The target was bacterial ribosome-binding factor A.

Target sequence: MKASSSRRAVRMGDQIMREVATLLVEEAQDPRLQLVTLSGVRMNANLRIAEIFYTVSGDAEHRRKVQTGLEKASGFLRSHIGRRLKLQFTPELRFVFDDFLEDVVYGKSNSND

Starting binder sequence: MSKEEILEEVMRYLGYGDEEDIEIIKKNPEKQDKIVELYREAQKNPEKEISYMFKILKIIDEALQ

Computed backbone of the complex, before any changes:
């Protein structure tokens, strides 16, 4: 029962994330939104909220503009996704910048040489 | 619905509900007319709705910069 519900939550989150990614690449009119990379999704326990994690290159002002653009789009993205996936209740879309990406420079040549 | 009422509806739907933001767009008849046109087309053409909504967002964002 709970394992089946968790699998449905993961599948729903994955479907939502894939649909959002496609819409941003194909339909966004702002290159800043087209260059967003979705890095993950998390559904809350009652499936009312989809947290969509993303990365984008740029400075803090660029990131604020991207965050604002995603927030402004969230309502019509939610409506579209609910219709396309035929959801009885469509989760609210919350975009969360994934700032956990402090890069570790790869390669022994970078650090050893 | 009047052009002004349509503009207010779509701007609030997109999270641009501040009166100052709406007034900036109202003072630009060309942008107001284009936004209203795109919104009406989005309602008539569900296949292109997302593209039209993103075009509306771009017009508003550029006007408010």
């Amino acid at each position: 029962m709970k394992a089946s519900s968790s699998r449905r939550a993961v599948r729903m989150g994955d479907q939502i994330m894939r649909e959002v990614a496609t819409l941003l690449v194909e339909e966004a009119q702002d290159p800043r939104l087209q260059l967003v990379t979705l890095s993950g999704v998390r559904m809350n326990a009652n499936l009312r909220i989809a947290e969509i994690f993303y990365t984008v290159s740029g400075d803090a002002e660029h990131r604020r503009k991207v965050q604002t653009g995603l927030e402004k789009a969230s309502g019509f993205l939610r409506s579209h996704i609910g219709r396309r996936l035929k959801l009885q209740f469509t989760p609210e879309l919350r975009f969360v910048f994934d700032d956990f990406l402090e890069d570790v420079v790869y390669g022994k040549s970078n650090s050893n040489d | 619905m009047s052009k002004e009422e349509i503009l207010e509806e779509v701007m609030r739907y997109l999270g641009y509900g501040d009166e100052e933001d709406i007034e900036i767009i109202k003072k630009n008849p060309e942008k107001q007319d284009k936004i209203v046109e795109l919104y009406r087309e989005a309602q008539k053409n569900p296949e292109k709705e997302i593209s039209y909504m993103f075009k509306i967002l771009k017009i508003i964002d550029e006007a408010l910069q």

All structures and binding changes described here were computed, and none was measured.

With E49W adopted, the target was predicted to be held more weakly than by the template (the best design so far, initially the starting binder). E49, in binder helix 4, had formed a salt bridge with target R83, whereas tryptophan found no steady partner. Binder K58 also lost contact with target Q29. Removing the charge pair probably contributed, and the edit was dropped.

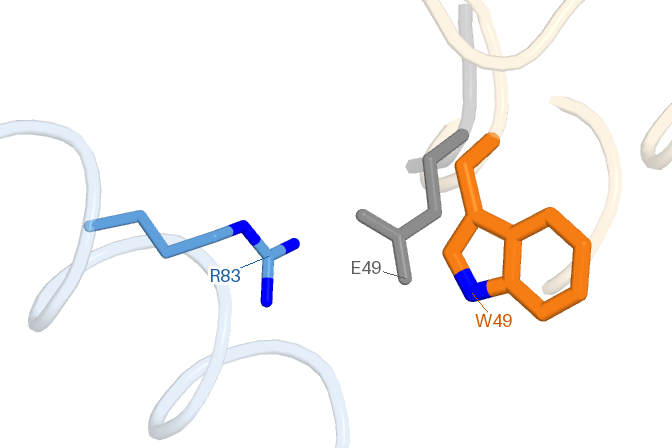
E49W beside target R83, with the old side chain gray, the new one orange and target residues blue. The close-ups each come from a single predicted structure, whose polar contacts are dashed; the text follows the consensus of the predictions, so the two can differ.

Computed for L57Q+D61Q: much weaker binding. In helix 4, L57 had rested against target K72, A73 and F76, while D61 lay near the like-charged target D30. The candidate could not be placed reliably. Making position 57 polar may have cost more than relieving the repulsion gained, although the edits were not separated.

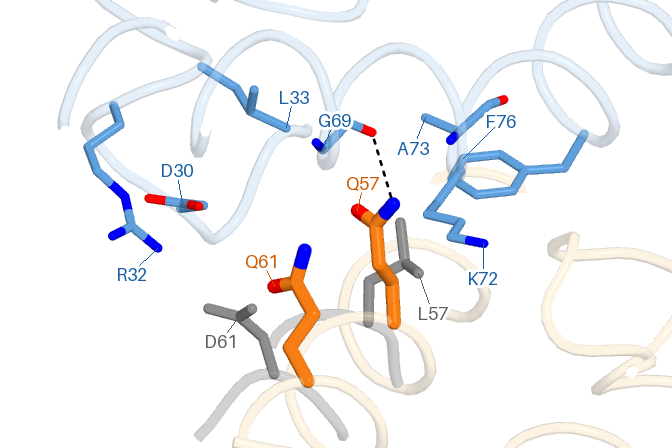
L57Q+D61Q with target D30, R32, K72, A73 and F76.

The next candidate, I50V+M53K, was a far looser predicted binder than the template. In helix 4, I50 had touched target L23, E27, F76 and H80, and M53 had also met F76. No dependable bound arrangement emerged. A shorter side chain and a new charge could each have weakened the nonpolar cover around F76.

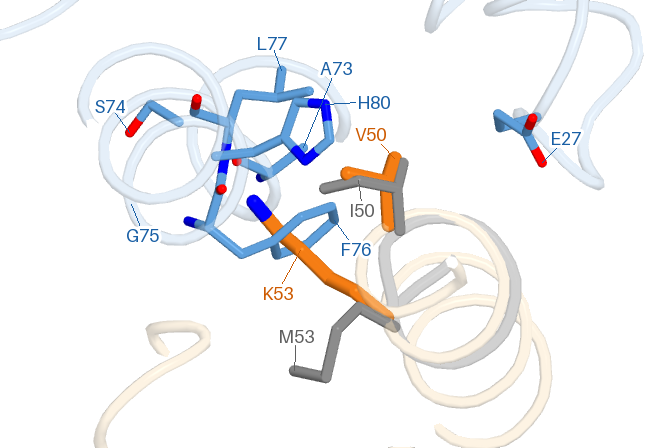
I50V+M53K overlaid on the template's pose, with target E27, F76, L77 and H80.

With Y13Q+F54L, the modelled hold on the target was much weaker. Y13, in binder helix 1, had leaned on target F76, and F54, in helix 4, had nestled among target E27, A28, L33, A73, F76 and L77. Both rings were removed at once, and the resulting complex was too uncertain to interpret.

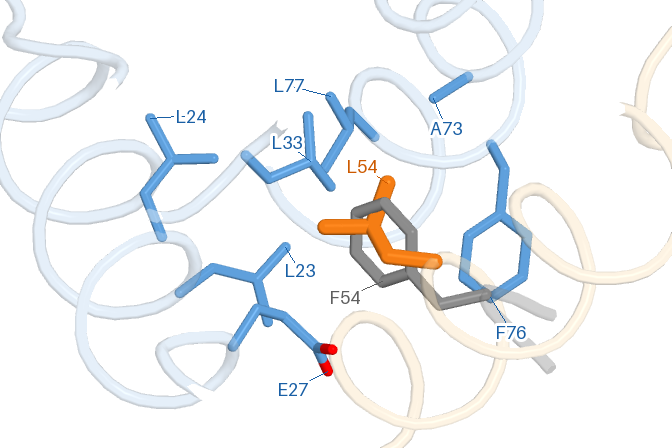
F54L among target L23, L24, E27, L33, A73, F76 and L77.

For I50F+S51V, the calculation gave far weaker binding and no trustworthy placement. Phenylalanine may have been too bulky for the space I50 filled beside target F76 and H80. Alternatively, valine may have suited target E27 and Q29 poorly, since the small, polar S51 of helix 4 had only grazed them.

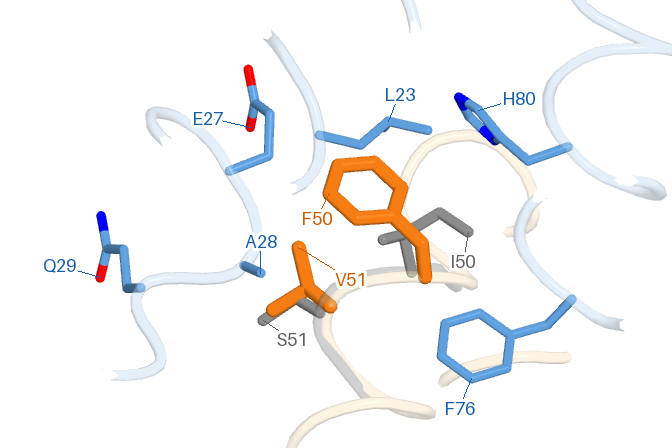
I50F+S51V with target L23, E27, Q29, F76 and H80.

Y16A+E49A was evaluated next and was predicted to bind much more loosely. Y16, in the binder loop after helix 1, had lain against target K72, and E49 had paired with target R83. Alanine could reproduce neither the broad ring nor the charge, and the binder's position became uncertain.

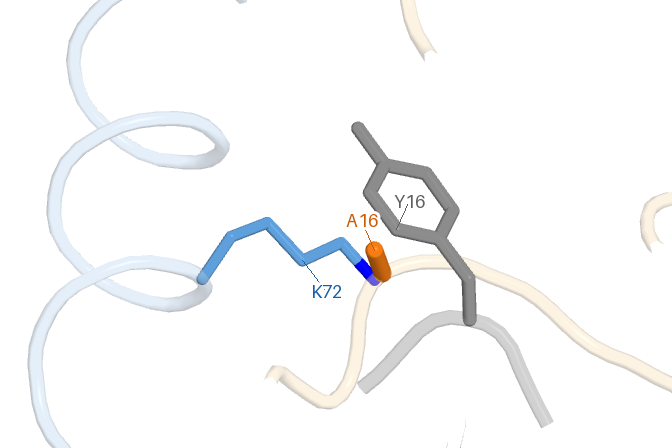
Y16A overlaid on the template's pose, near target K72.

Under E49R+F54Y, the target was expected to be held far more weakly. No reliable complex was obtained, but each edit had a plausible cost. Arginine put a positive charge where glutamate had paired with target R83, and tyrosine added a hydroxyl to a ring in largely nonpolar surroundings.

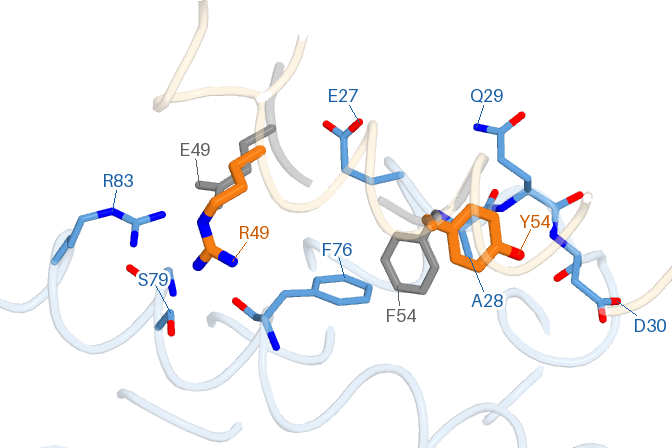
E49R+F54Y overlaid on the template's pose, with target E27, A28, F76 and R83.

Computed for L14F+S51L: a large loss of binding. L14, in helix 1, had contacted target F76, while S51 sat at the margin near target E27 and Q29. Both replacements were larger, so crowding was possible, but the docking was too doubtful to show it.

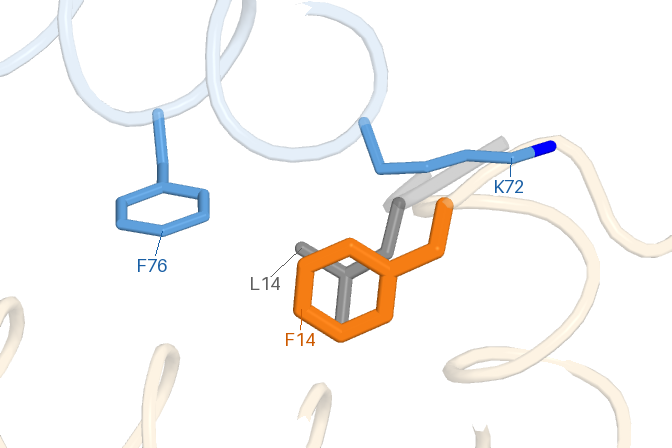
L14F beside target K72 and F76.

The candidate carrying Y16M was a looser predicted binder than the template. Methionine still touched target K72, and binder D61 gained a salt bridge to that lysine. However, the backbone hydrogen bond from binder G15 to K72 disappeared, as did the contact of binder K58 with target Q29. The tyrosine ring may have helped hold the loop in register.

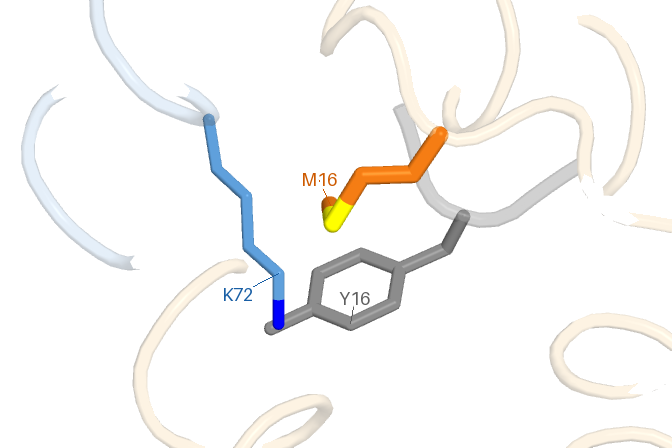
Y16M next to target K72.

With L14Y+E49Q adopted, the predicted grip was much weaker, and the binder had no well-defined placement. Tyrosine brought bulk and a hydroxyl to the position facing target F76, while glutamine kept the shape of E49 without its charge for target R83. Either could have been responsible.

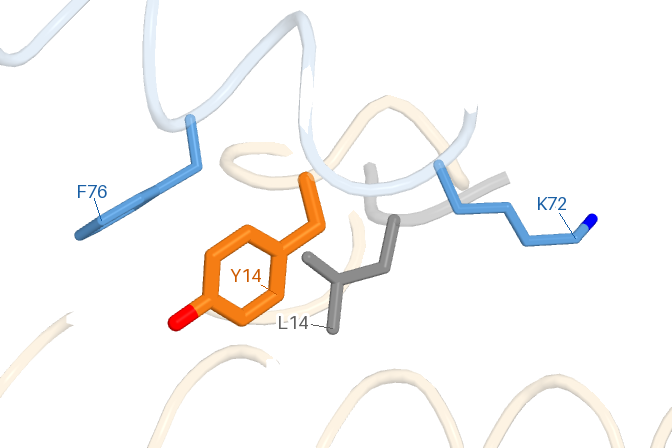
L14Y near target K72 and F76.

Computed for Y13F+F54L: far weaker binding, without a credible bound structure. This time position 13 kept a ring to offer target F76. Suspicion therefore fell on leucine, which would fill less of the site F54 occupied, although F54L was never tested alone.

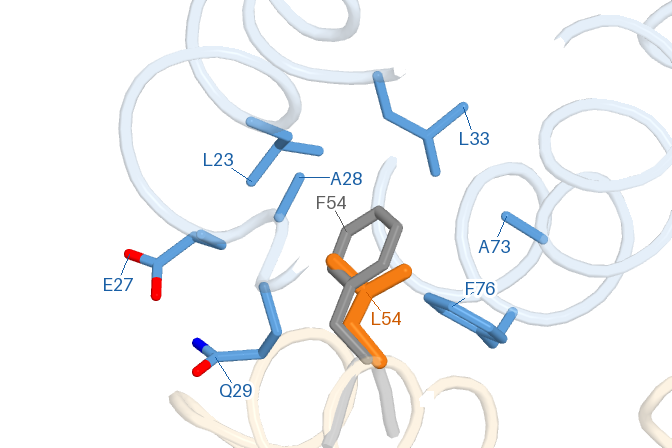
F54L overlaid on the template's pose, with target E27, A28, L33, A73 and F76.

F54H+K55Q produced a much looser binder in the prediction, and its contacts could not be assigned. Histidine offered a smaller, more polar ring to target L33, F76 and L77. Glutamine removed the charge of K55, which had rested on target Q29 from helix 4. Their separate costs remained unknown.

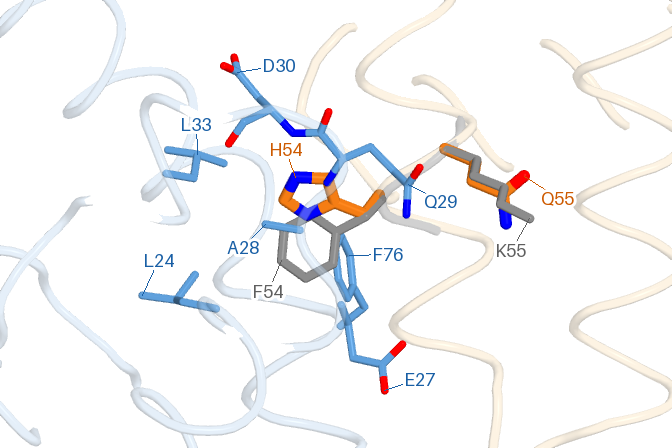
F54H+K55Q overlaid on the template's pose, with target E27, Q29, L33 and F76.

With M53W, the target was predicted to be held more tightly. Tryptophan contacted target F76, as methionine had, so no new partner explained the gain. Its broad, rigid ring probably covered the phenylalanine better than the flexible methionine did. This candidate became the template.

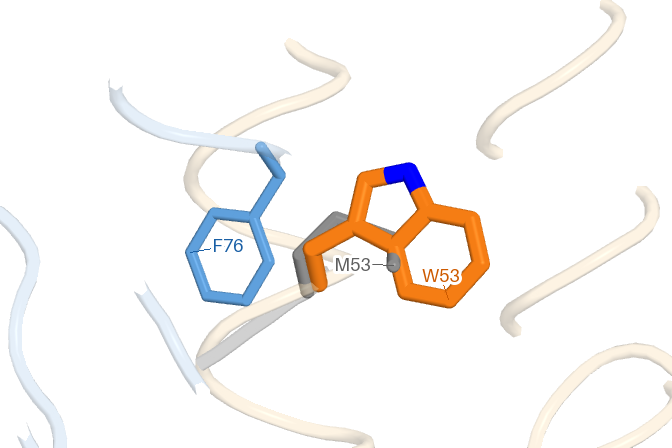
M53W against target F76.

For G15A+F54Y, computed binding was far weaker than the new template's, and no convincing placement was found. The backbone of loop residue G15 had hydrogen-bonded to target K72, and alanine may have restricted the conformation this required. The hydroxyl at position 54 was again a possible liability near target L33 and F76.

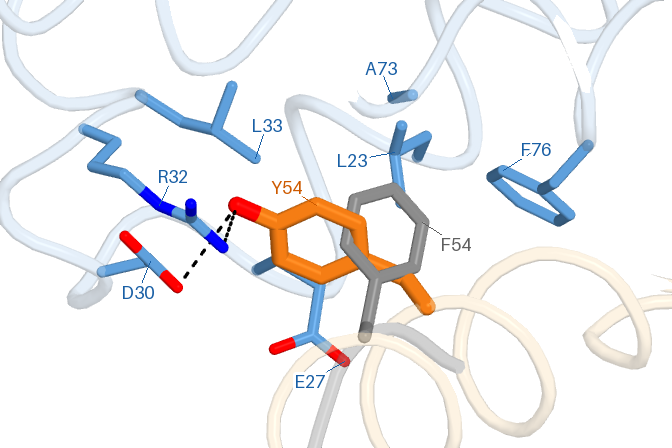
F54Y among target E27, D30, L33, A73 and F76.

L14I, evaluated alone, gave a looser predicted binder. Isoleucine still met target F76, but a salt bridge that the current template made between binder D61 and target R32 was lost. Branching closer to the backbone may have shifted the fit slightly, with effects elsewhere in the interface.

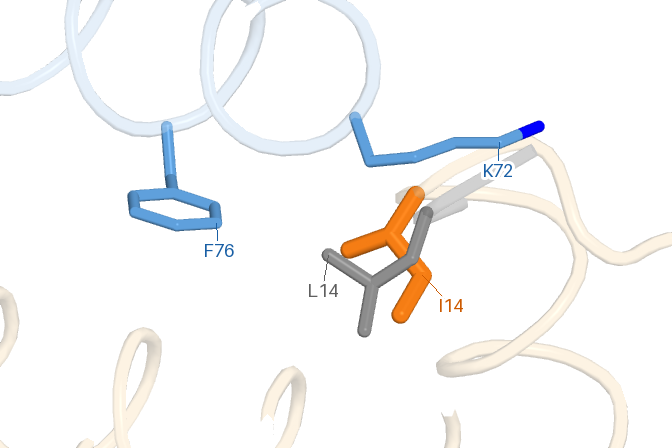
L14I with target K72 and F76.

With K26E+Q32F adopted, the modelled hold on the target was tighter. These positions, in binder helices 2 and 3 respectively, made no steady contact with the target before or after, so the contacts did not explain the gain. An effect on the binder's own fold or charge was conceivable. Both edits joined M53W in the template.

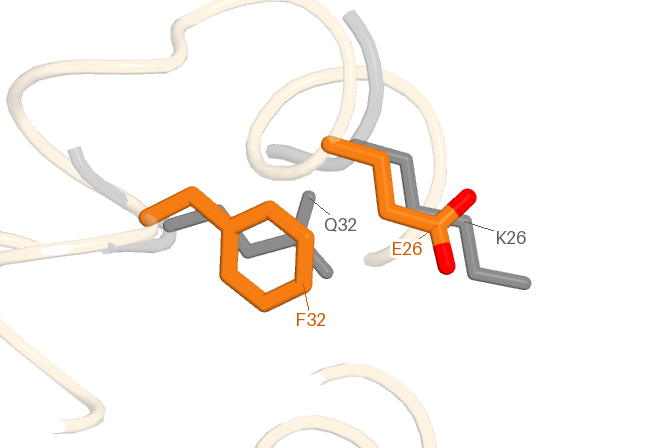
K26E+Q32F, with no target residue close enough to be drawn.

Computed for K58V: much weaker binding. K58, in helix 4, had lain along target Q29, and valine touched both Q29 and D30. Despite the added contact, valine lacked the reach, hydrogen-bonding ability and positive charge that probably suited this polar, acidic loop. Lysine was retained.

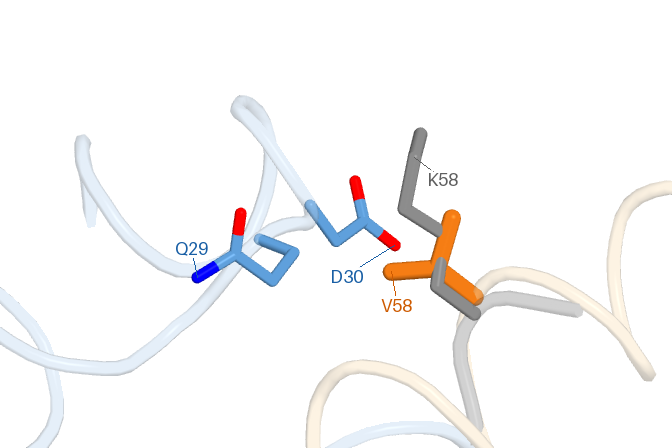
K58V beside target Q29 and D30.

The candidate with I25K+D61L was a tighter predicted binder than the template. Position 25, in helix 2, had no steady target contact in either form. D61 had paired with target R32 but also lay close to target D30, whereas leucine only brushed D30, R32 and G69. Relief of the repulsion may have outweighed the lost salt bridge, though I25K could also have contributed. Both edits were carried forward.

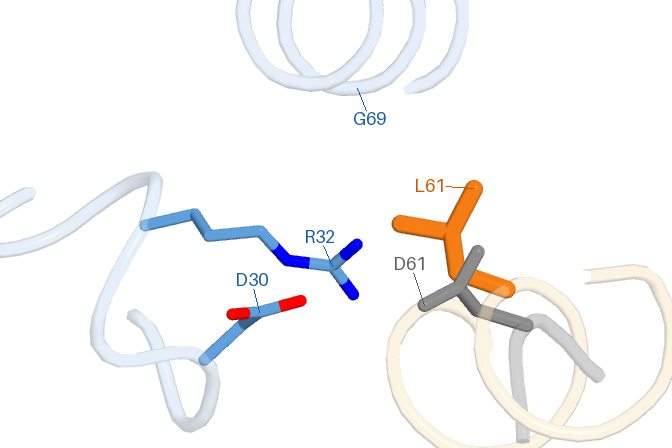
D61L near target D30, R32 and G69.

With F54W, the target was expected to be held far more weakly. Tryptophan kept the template's contacts with target L24, E27, A28, L33, F76 and L77 and added A73, but binder I50 lost touch with target L77. The larger ring may have displaced its neighbour in a site already well filled. The edit was dropped.

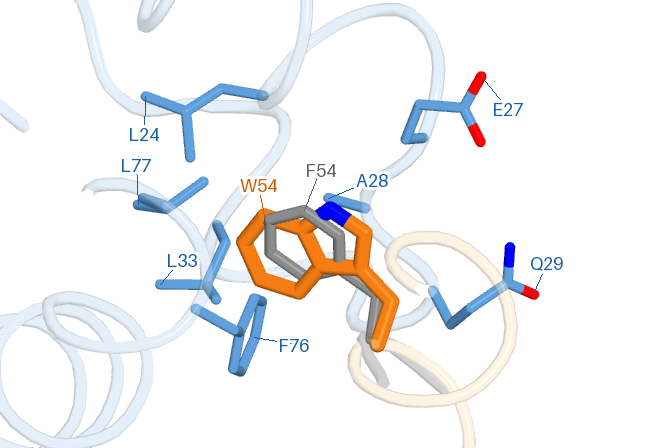
F54W among target L24, E27, A28, L33, F76 and L77.

The best design overall carried I25K+K26E+Q32F+M53W+D61L. It was predicted to bind far more tightly than the starting binder, with a confidently modelled interface.

Final binder sequence: MSKEEILEEVMRYLGYGDEEDIEIKEKNPEKFDKIVELYREAQKNPEKEISYWFKILKIILEALQ

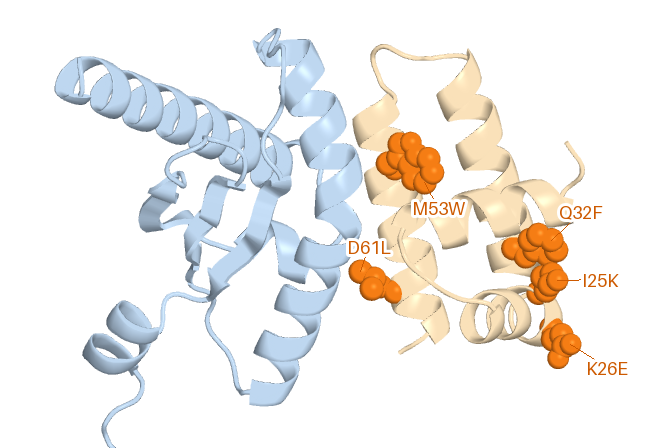
The final complex, with the target pale blue, the binder pale orange and side chains that differ from the start shown as orange spheres.

Taken together, the predictions favored a nonpolar cluster around target F76, built from binder Y13, L14, I50, W53, F54 and L57. Tryptophan was preferred to methionine at 53, and leucine to isoleucine at 14. Position 54 favored phenylalanine, which also reached target L24, L33 and L77; every candidate with a smaller, larger or more polar residue there fared much worse, although only tryptophan was tested alone.

Around this core, the predictions favored an acidic residue at binder position 49 for target R83, and the G15 backbone and Y16 ring for target K72. In the final model, binder S51 hydrogen-bonded to target E27, binder K55 rested on target Q29, and binder K58 hydrogen-bonded to the Q29 backbone, suggesting that this edge suited polar side chains. Leucine at 61, near target D30, was favored only on the evidence of a paired edit. The changes to avoid, by these predictions, were polar or charged substitutions around F76, loss of the charge at 49, a short nonpolar residue at 58, and extra bulk at 54.